The target was an HTH merR-type domain-containing protein from Methylobacteriaceae.

Target sequence: MLISEFARVVGLTPDTVRFYVRLGLLLPDRTSKGGRTPYSVFTSEHVRTVEDIRLGQMLGLSLNQMLALKKEHDAEGLSPARSKEIALMLLGEIEQKADNLNTMASWLRSSIAWEDGGRHGPRPKMPVIHKI

Starting binder sequence: MGEIEVKLMKFGEKAGAFIPMSVPVEIAEKLLKKLLELEKEHPEIKVNYEGDDEKGPDYIYVDVMIFAKDEKELEELVKKVFKAVEEAQ

Here is the predicted structure of the unmutated complex.
């Protein structure tokens, strides 16, 4: 796939795809025919790479953090102990986000009940969200 | 050539910019010569180019990636890139 089709398939802009390539998160193949300027070529492996980037972002990693992990993996490999350490850190962050979401959901339920009850008494206060 | 968008980011402690461009083939050689001279002079500036799949054979895709120590240095380097673009047109 060339970049226009690849971007459409993975749901990114072409500029975002090129940005990922320039950072080193995507490593496309190149094609050149008849001395023309080469194009970047993407495969199903690159589609999976974008899915992995999205998963990392959902787990709370920045692009910079994902690149740092890629560099560590490529240079030394990740030991089972190091992999477990990273997983435990991400798990802790996800559990905090889930607790924050549950806290916000409870506040919204109380706010709806306060409205439906005719707004008697003090308005439920927006919670303070705890950070790790 | 059309409007040029600068995408700003922070990468670790560095201030960064990504400047993607679709360049008409008529000016591409002149622009790339100027940008490659900037890259040689400023290690913070990285130039890349390839075929422009979106715009077709009348264009070359060119981008400039900059990672500067701070926002002041970044602004100065971005201005040099824009000057090169103006001079190539």
């Amino acid at each position: 796939m060339l970049i226009s089709e690849f971007a459409r398939v993975v749901g990114l802009t072409p500029d975002t795809v090129r940005f990922y390539v320039r950072l080193g998160l995507l490593l496309p193949d190149r094609t050149s025919k008849g001395g023309r300027t080469p194009y970047s070529v993407f495969t199903s492996e690159h589609v999976r790479t974008v899915e992995d980037i999205r998963l990392g972002q959902m787990l709370g990693l920045s692009l910079n953090q994902m690149l740092a992990l890629k560099k560590e993996h490529d240079a030394e490999g990740l030991s089972p102990a190091r992999s477990k350490e990273i997983a435990l850190m991400l798990l802790g962050e996800i559990e905090q986000k889930a607790d924050n979401l549950n806290t916000m959901a409870s506040w919204l339920r109380s706010s709806i009940a306060w409205e439906d009850g005719g707004r008697h008494g003090p308005r439920p206060k927006m919670p303070v969200i705890h950070k790790i | 050539m059309g409007e040029i968008e600068v995408k700003l980011m922070k990468f670790g402690e560095k201030a960064g910019a990504f400047i993607p461009m679709s360049v008409p083939v008529e000016i591409a050689e002149k622009l790339l010569k100027k940008l490659l001279e900037l890259e040689k002079e400023h290690p913070e500036i990285k130039v890349n180019y390839e075929g422009d799949d979106e715009k077709g054979p009348d264009y070359i895709y060119v981008d400039v990636m900059i990672f500067a120590k701070d926002e002041k240095e970044l602004e100065e380097l971005v201005k040099k890139v824009f000057k090169a673009v103006e001079e190539a047109q």

All structures and binding effects described here were predicted by computation, and none was measured.

The p.Phe18Lys mutant was predicted to come out far behind the starting design. Phe18, on the binder's second strand, had rested against the target's helical residues Arg18, Phe19 and Arg22, and with lysine there the binder could not be placed with confidence. The swap probably removed a useful aromatic surface while bringing a positive charge close to the arginines. Phe18 was kept.

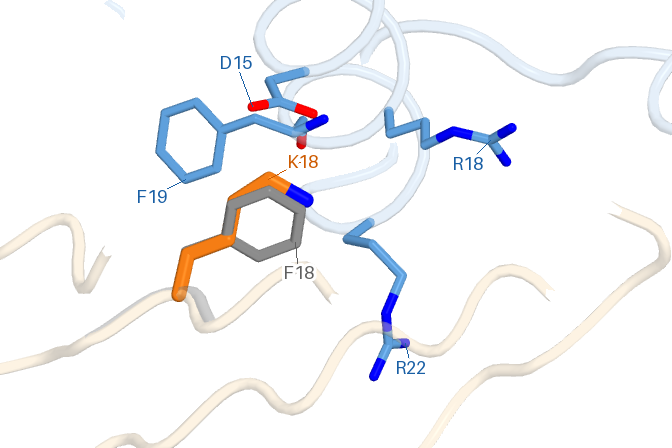
The p.Phe18Lys mutant is laid onto the earlier design's pose near target Asp15, Arg18, Phe19 and Arg22, with the old side chain gray, the new one orange and the target's residues blue. Each close-up shows one of several predicted models, with close polar atoms joined by dashes; some don't hold up in repeat predictions, and the text doesn't count them.

The p.Glu54Leu mutant was predicted to bind the target worse than the starting design. In a binder loop, Glu54 had lain against target Pro14, and leucine touched both Pro14 and Ser4. Elsewhere, binder Lys7 traded its salt bridge with target Asp15 for contact with Phe19, binder Phe11 left target Leu23, and binder Asp52 paired with target Arg18. These mixed changes gave no clear cause for the decline, and the swap was dropped.

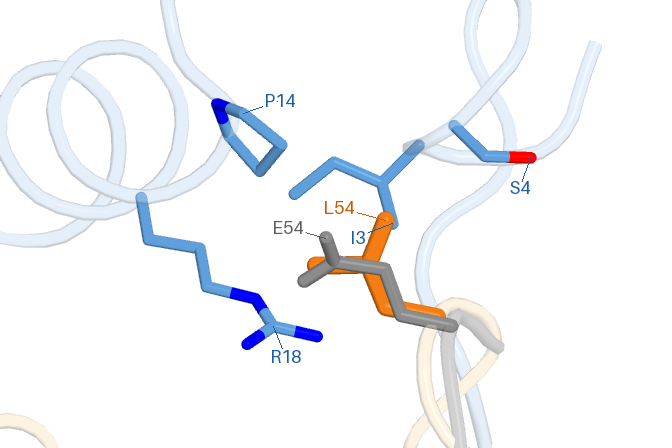
The p.Glu54Leu swap is shown with target Ile3, Ser4, Pro14 and Arg18.

With p.Glu50Phe, the binder was expected to grip the target far more loosely than the starting design did. Glu50, on the third strand, had made a salt bridge with target Arg18 and a hydrogen bond to target Ser40. A phenyl ring could supply neither, and its bulk may have suited this polar site poorly. No reliable pose emerged, and glutamate stayed.

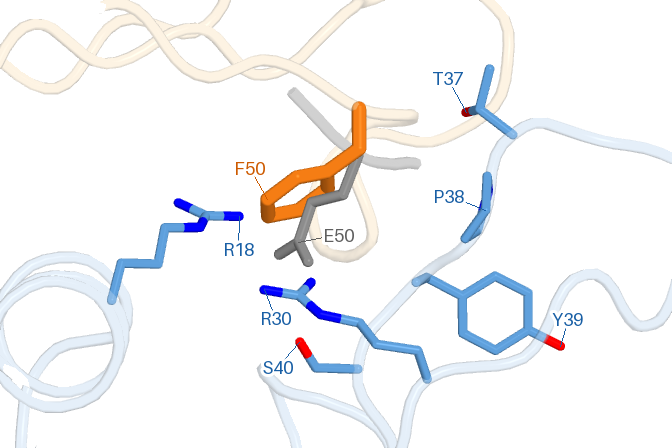
The p.Glu50Phe swap is shown with target Arg18, Arg30, Thr37, Pro38, Tyr39 and Ser40.

The predicted affinity of the p.Glu50Ala mutant came out behind that of the starting design. Its placement on the target was also uncertain. Alanine is too small to crowd the site, so the result suggested that the carboxylate's bonds to target Arg18 and Ser40 mattered in their own right. This swap was also discarded.

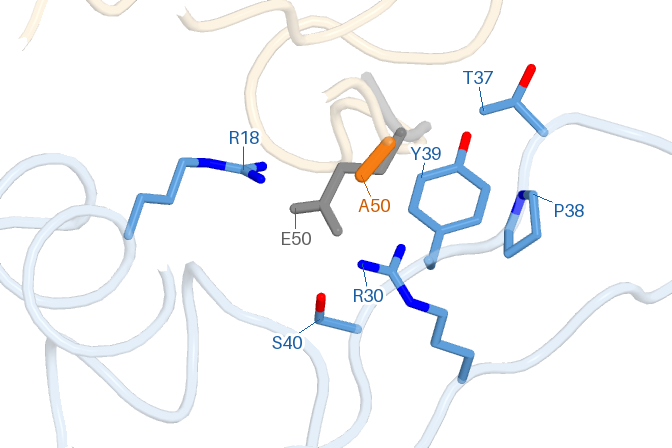
The p.Glu50Ala swap is shown with target Arg18, Arg30, Thr37, Pro38, Tyr39 and Ser40.

When p.Asp52Ser was modelled, it came out ahead of the starting design. The binder's loop residue Asp52 had only grazed target Tyr39, and serine made similarly faint contact with Tyr39 and Arg18. Nearby, binder Glu54 reached target Ile3 but also approached the like charge of Asp15. Binder Lys7 exchanged its salt bridge with target Asp15 for contact with Phe19, and binder Phe11 lost touch with target Leu23 and Leu67. The contacts did not explain the gain, although removing a charge from an acidic loop may have helped it settle. This mutant became the best design so far.

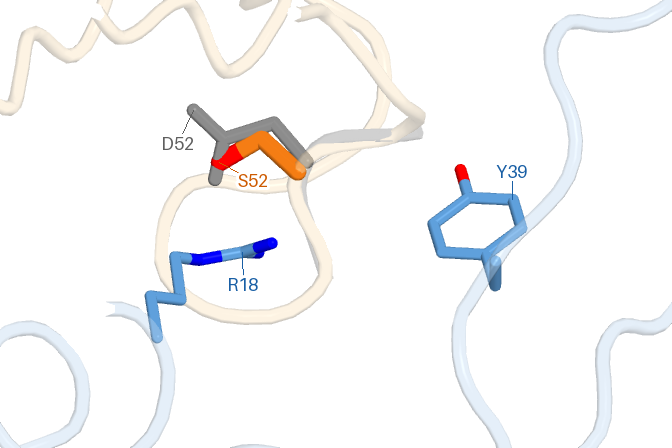
The p.Asp52Ser swap is shown with target Arg18 and Tyr39.

The p.Asp53Pro mutant was predicted to bind about as well as the best design so far. Asp53, in the same binder loop, had sat against target Leu2 and Tyr39 and formed hydrogen bonds to the backbone and side chain of Ser4. Proline kept the contacts with Leu2 and Tyr39 but gave up those bonds. Binder Glu50 also lost its salt bridge to target Arg18, while binder Met21 gained a backbone hydrogen bond to that arginine. The bonds to Ser4 thus appeared dispensable, or were offset by other changes. The swap was not retained.

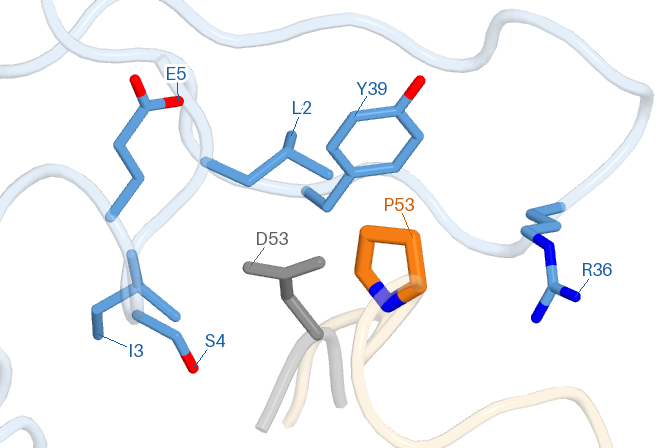
The p.Asp53Pro swap is shown with target Leu2, Ile3, Ser4, Glu5, Arg36 and Tyr39.

Once p.Asn48Tyr was made, the binder was expected to hold the target more tightly than the best design so far did. Both the old and new residues, on the third strand, lay against target Arg22, but an aromatic ring offers an arginine a broader face and the chance of a cation–π interaction. Binder Glu50 gained a salt bridge to Arg22, and binder Phe11 returned to target Leu23 and Leu67, while binder Phe18 and Lys46 lost their contacts with Arg22. A better setting for this arginine plausibly accounted for the gain. Tyr48 was carried forward with Ser52.

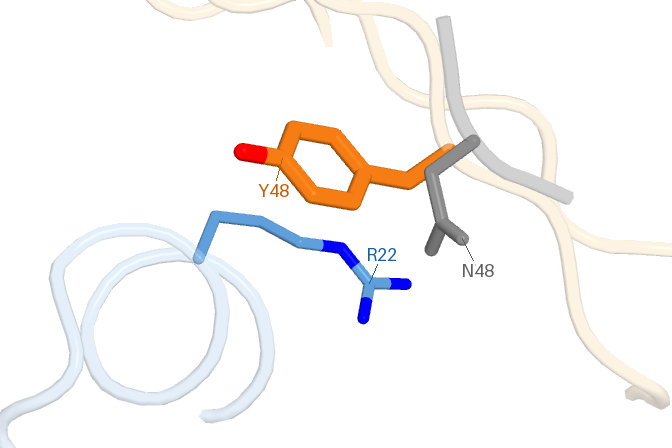
The p.Asn48Tyr swap is shown with target Arg22.

Set against the best design so far, the computed affinity of the p.Glu54Val mutant came out even. Binder Glu54 by then had a backbone hydrogen bond to target Ser4 as well as its contact with Pro14. Valine leaned on both residues without that bond, and binder Lys7 slipped away from target Phe19. As with leucine in the earlier background, added nonpolar contact here brought no benefit, so Glu54 remained.

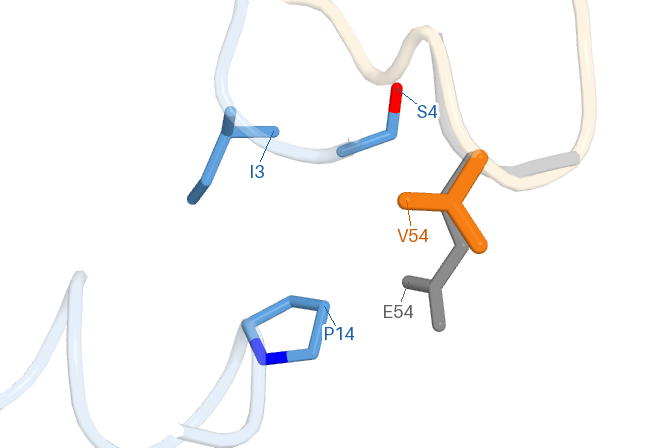
The p.Glu54Val swap is shown with target Ile3, Ser4 and Pro14.

The p.Tyr61His mutant was predicted to come out level with the best design so far. Tyr61, on the binder's fourth strand, had touched target Ile3 and Arg18. The smaller histidine ring lost Ile3 but stayed against Arg18 and formed a hydrogen bond to it. Binder Glu50 gained salt bridges to target Arg18 and Arg30, whereas binder Asp63 lost its bridge to Arg18, and binder Phe11 and Met65 lost contact with target Leu67 and Leu23, respectively. Gains and losses seemed to cancel, and tyrosine was kept.

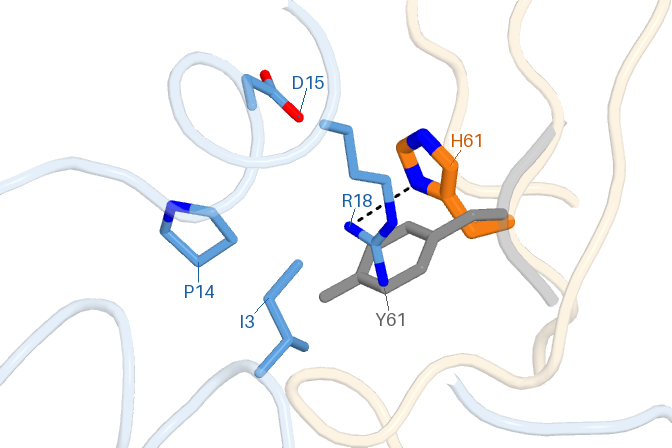
The p.Tyr61His swap is shown with target Ile3, Pro14, Asp15 and Arg18.

The p.Met9Phe mutant was predicted to bind the target better than the best design so far. Met9, on the binder's first strand, had reached only target Phe19, while phenylalanine extended across Phe19, Leu23 and Leu63. Binder Phe67 also came to rest on target Leu23, although binder Glu54 lost its backbone bond to target Ser4. The broad, rigid ring probably covered this hydrophobic patch between target helices more fully than methionine had. Phe9 joined Tyr48 and Ser52 in the best design so far.

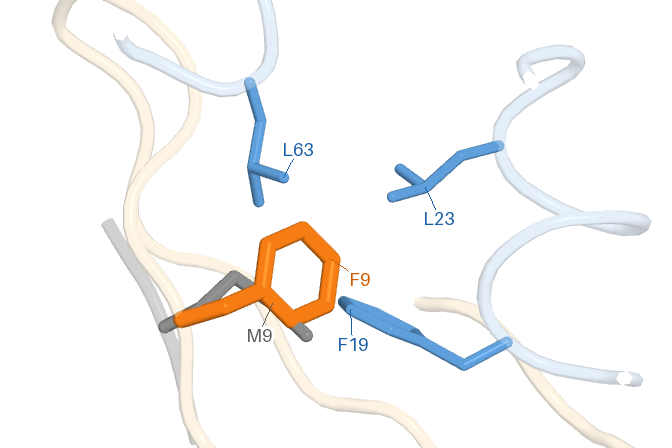
The p.Met9Phe swap is shown with target Phe19, Leu23 and Leu63.

With p.Glu50Asn, the modelled grip on the target was far looser than that of the best design so far. Binder Glu50 had been forming a salt bridge with target Arg22 and hydrogen bonds to the backbone and side chain of Ser40. The mutant had no dependable pose. Asparagine can form hydrogen bonds, but it is shorter and uncharged. Taken with phenylalanine and alanine, it suggested that the position needed glutamate's charge, its reach or both. The swap was rejected.

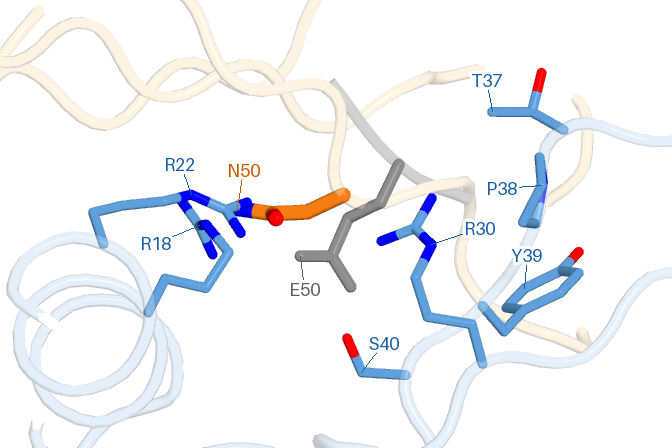
The p.Glu50Asn mutant is laid onto the earlier design's pose near target Arg18, Arg22, Arg30, Thr37, Pro38, Tyr39 and Ser40.

The predicted affinity of the p.Tyr49Gln mutant came out even with that of the best design so far. On the binder's third strand, glutamine lay against target Thr37 as tyrosine had, and neighboring Glu50 gained a salt bridge to target Arg30. The contact with this target loop apparently did not require a ring. The swap was not carried forward.

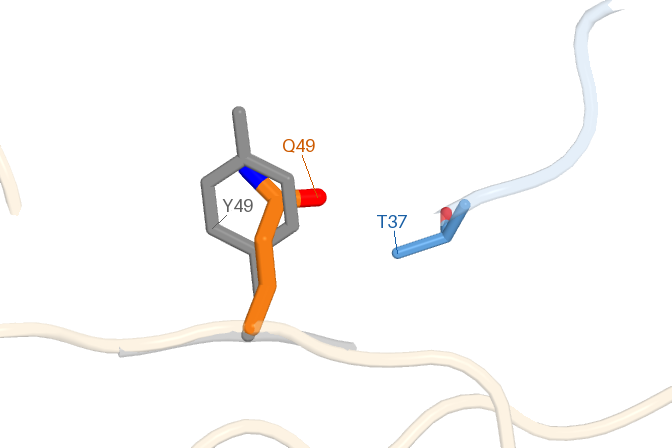
The p.Tyr49Gln swap is shown with target Thr37.

When p.Tyr61His was modelled again, now with Phe9 present, it came out level with the best design so far. Histidine once more traded contact with target Ile3 for a hydrogen bond to Arg18, and binder Glu50 again replaced binder Asp63 as that arginine's salt-bridge partner. Binder Phe18 gained contact with target Asp15, while binder Glu54 left target Pro14. Either ring seemed adequate beside Arg18, and Tyr61 stayed.

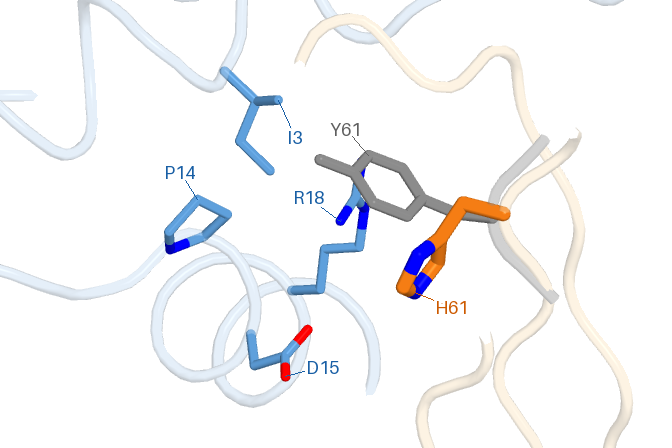
The p.Tyr61His swap in the Phe9 background is shown with target Ile3, Pro14, Asp15 and Arg18.

The p.Asp53Glu mutant was predicted to bind about as well as the best design so far. The longer side chain kept the contact with target Leu2 but lost Tyr39 and the hydrogen bonds to Ser4. Binder Asp63 settled against target Arg22, while binder Phe9 and Tyr61 lost touch with target Leu23 and Ile3, respectively. Like proline, glutamate suggested that the bonds to Ser4 were not essential. Asp53 was retained.

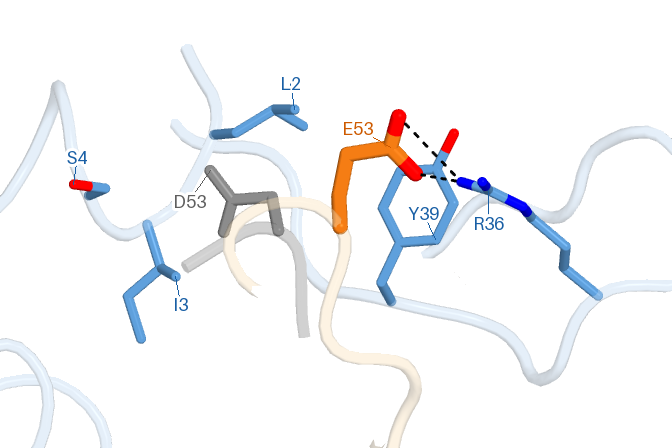
The p.Asp53Glu swap is shown with target Leu2, Ile3, Ser4, Arg36 and Tyr39.

Once p.Gly51Ser was made, the binder was expected to grip about as tightly as the best design so far did. Gly51, at the start of the binder loop, had formed a backbone-to-backbone hydrogen bond with target Pro38. Serine preserved it and added a bond to the backbone of Thr37, while binder Glu50 paired with target Arg30 and binder Asp53 pressed against target Ser4. The new polar bonds may have done little more than replace bonds to water. Glycine was kept.

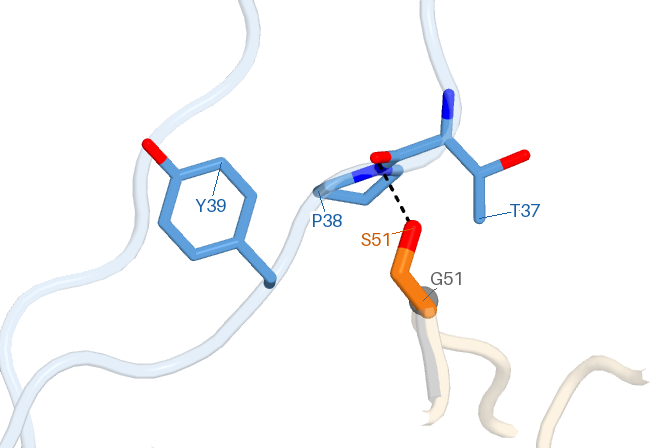
The p.Gly51Ser swap is shown with target Thr37, Pro38 and Tyr39.

Against the best design so far, the computed affinity of the p.Lys7Ala mutant came out even. Lys7, on the binder's first strand, had been resting on target Phe19, whereas alanine made no lasting contact with the target. The lysine therefore seemed to contribute little, perhaps because binder Phe9, Phe18 and Met65 already covered Phe19. The swap was not adopted.

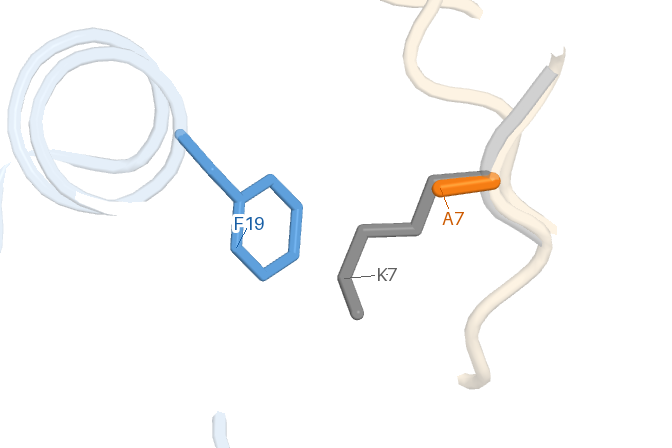
The p.Lys7Ala swap is shown with target Phe19.

The best design overall carried p.Met9Phe, p.Asn48Tyr and p.Asp52Ser. It was predicted to bind far better than the starting design, and its interface was modelled with confidence.

Final binder sequence: MGEIEVKLFKFGEKAGAFIPMSVPVEIAEKLLKKLLELEKEHPEIKVYYEGSDEKGPDYIYVDVMIFAKDEKELEELVKKVFKAVEEAQ

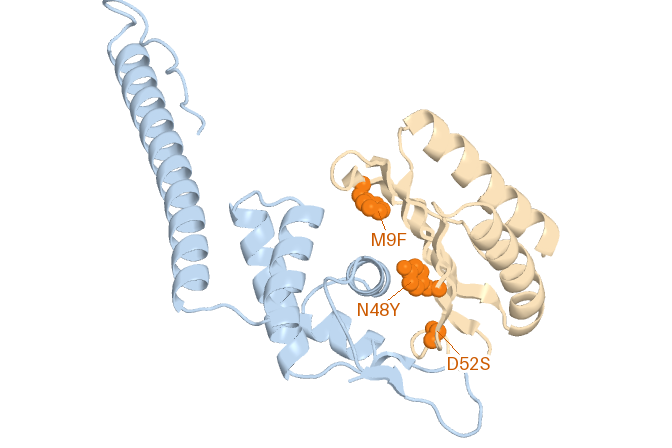
The whole final complex is shown with the target pale blue, the binder pale orange and the side chains that differ from the start as orange spheres.

The predictions favored a binder that covered the target's hydrophobic patch of Phe19, Leu23, Leu63 and Leu67 with large nonpolar side chains. Phenylalanine was preferred to methionine at binder position 9, and Phe18 lay across target Phe19 and Arg18. Binder Phe11, Met65 and Phe67 completed the cover, though they were never varied. Around target Arg18 and Arg22, the predictions favored rings and acids: tyrosine at binder position 48, tyrosine or histidine at 61, and above all glutamate at 50, which also bonded to target Ser40. Binder Asp63, also unvaried, paired with both arginines.

At the margins, serine was favored over aspartate at binder position 52, while positions 7, 49, 51 and 53 tolerated the swaps tried without gaining from them. The changes to avoid, according to the predictions, were a positive charge in place of binder Phe18, an uncharged residue in place of Glu50 and, at least in the starting background, leucine at position 54.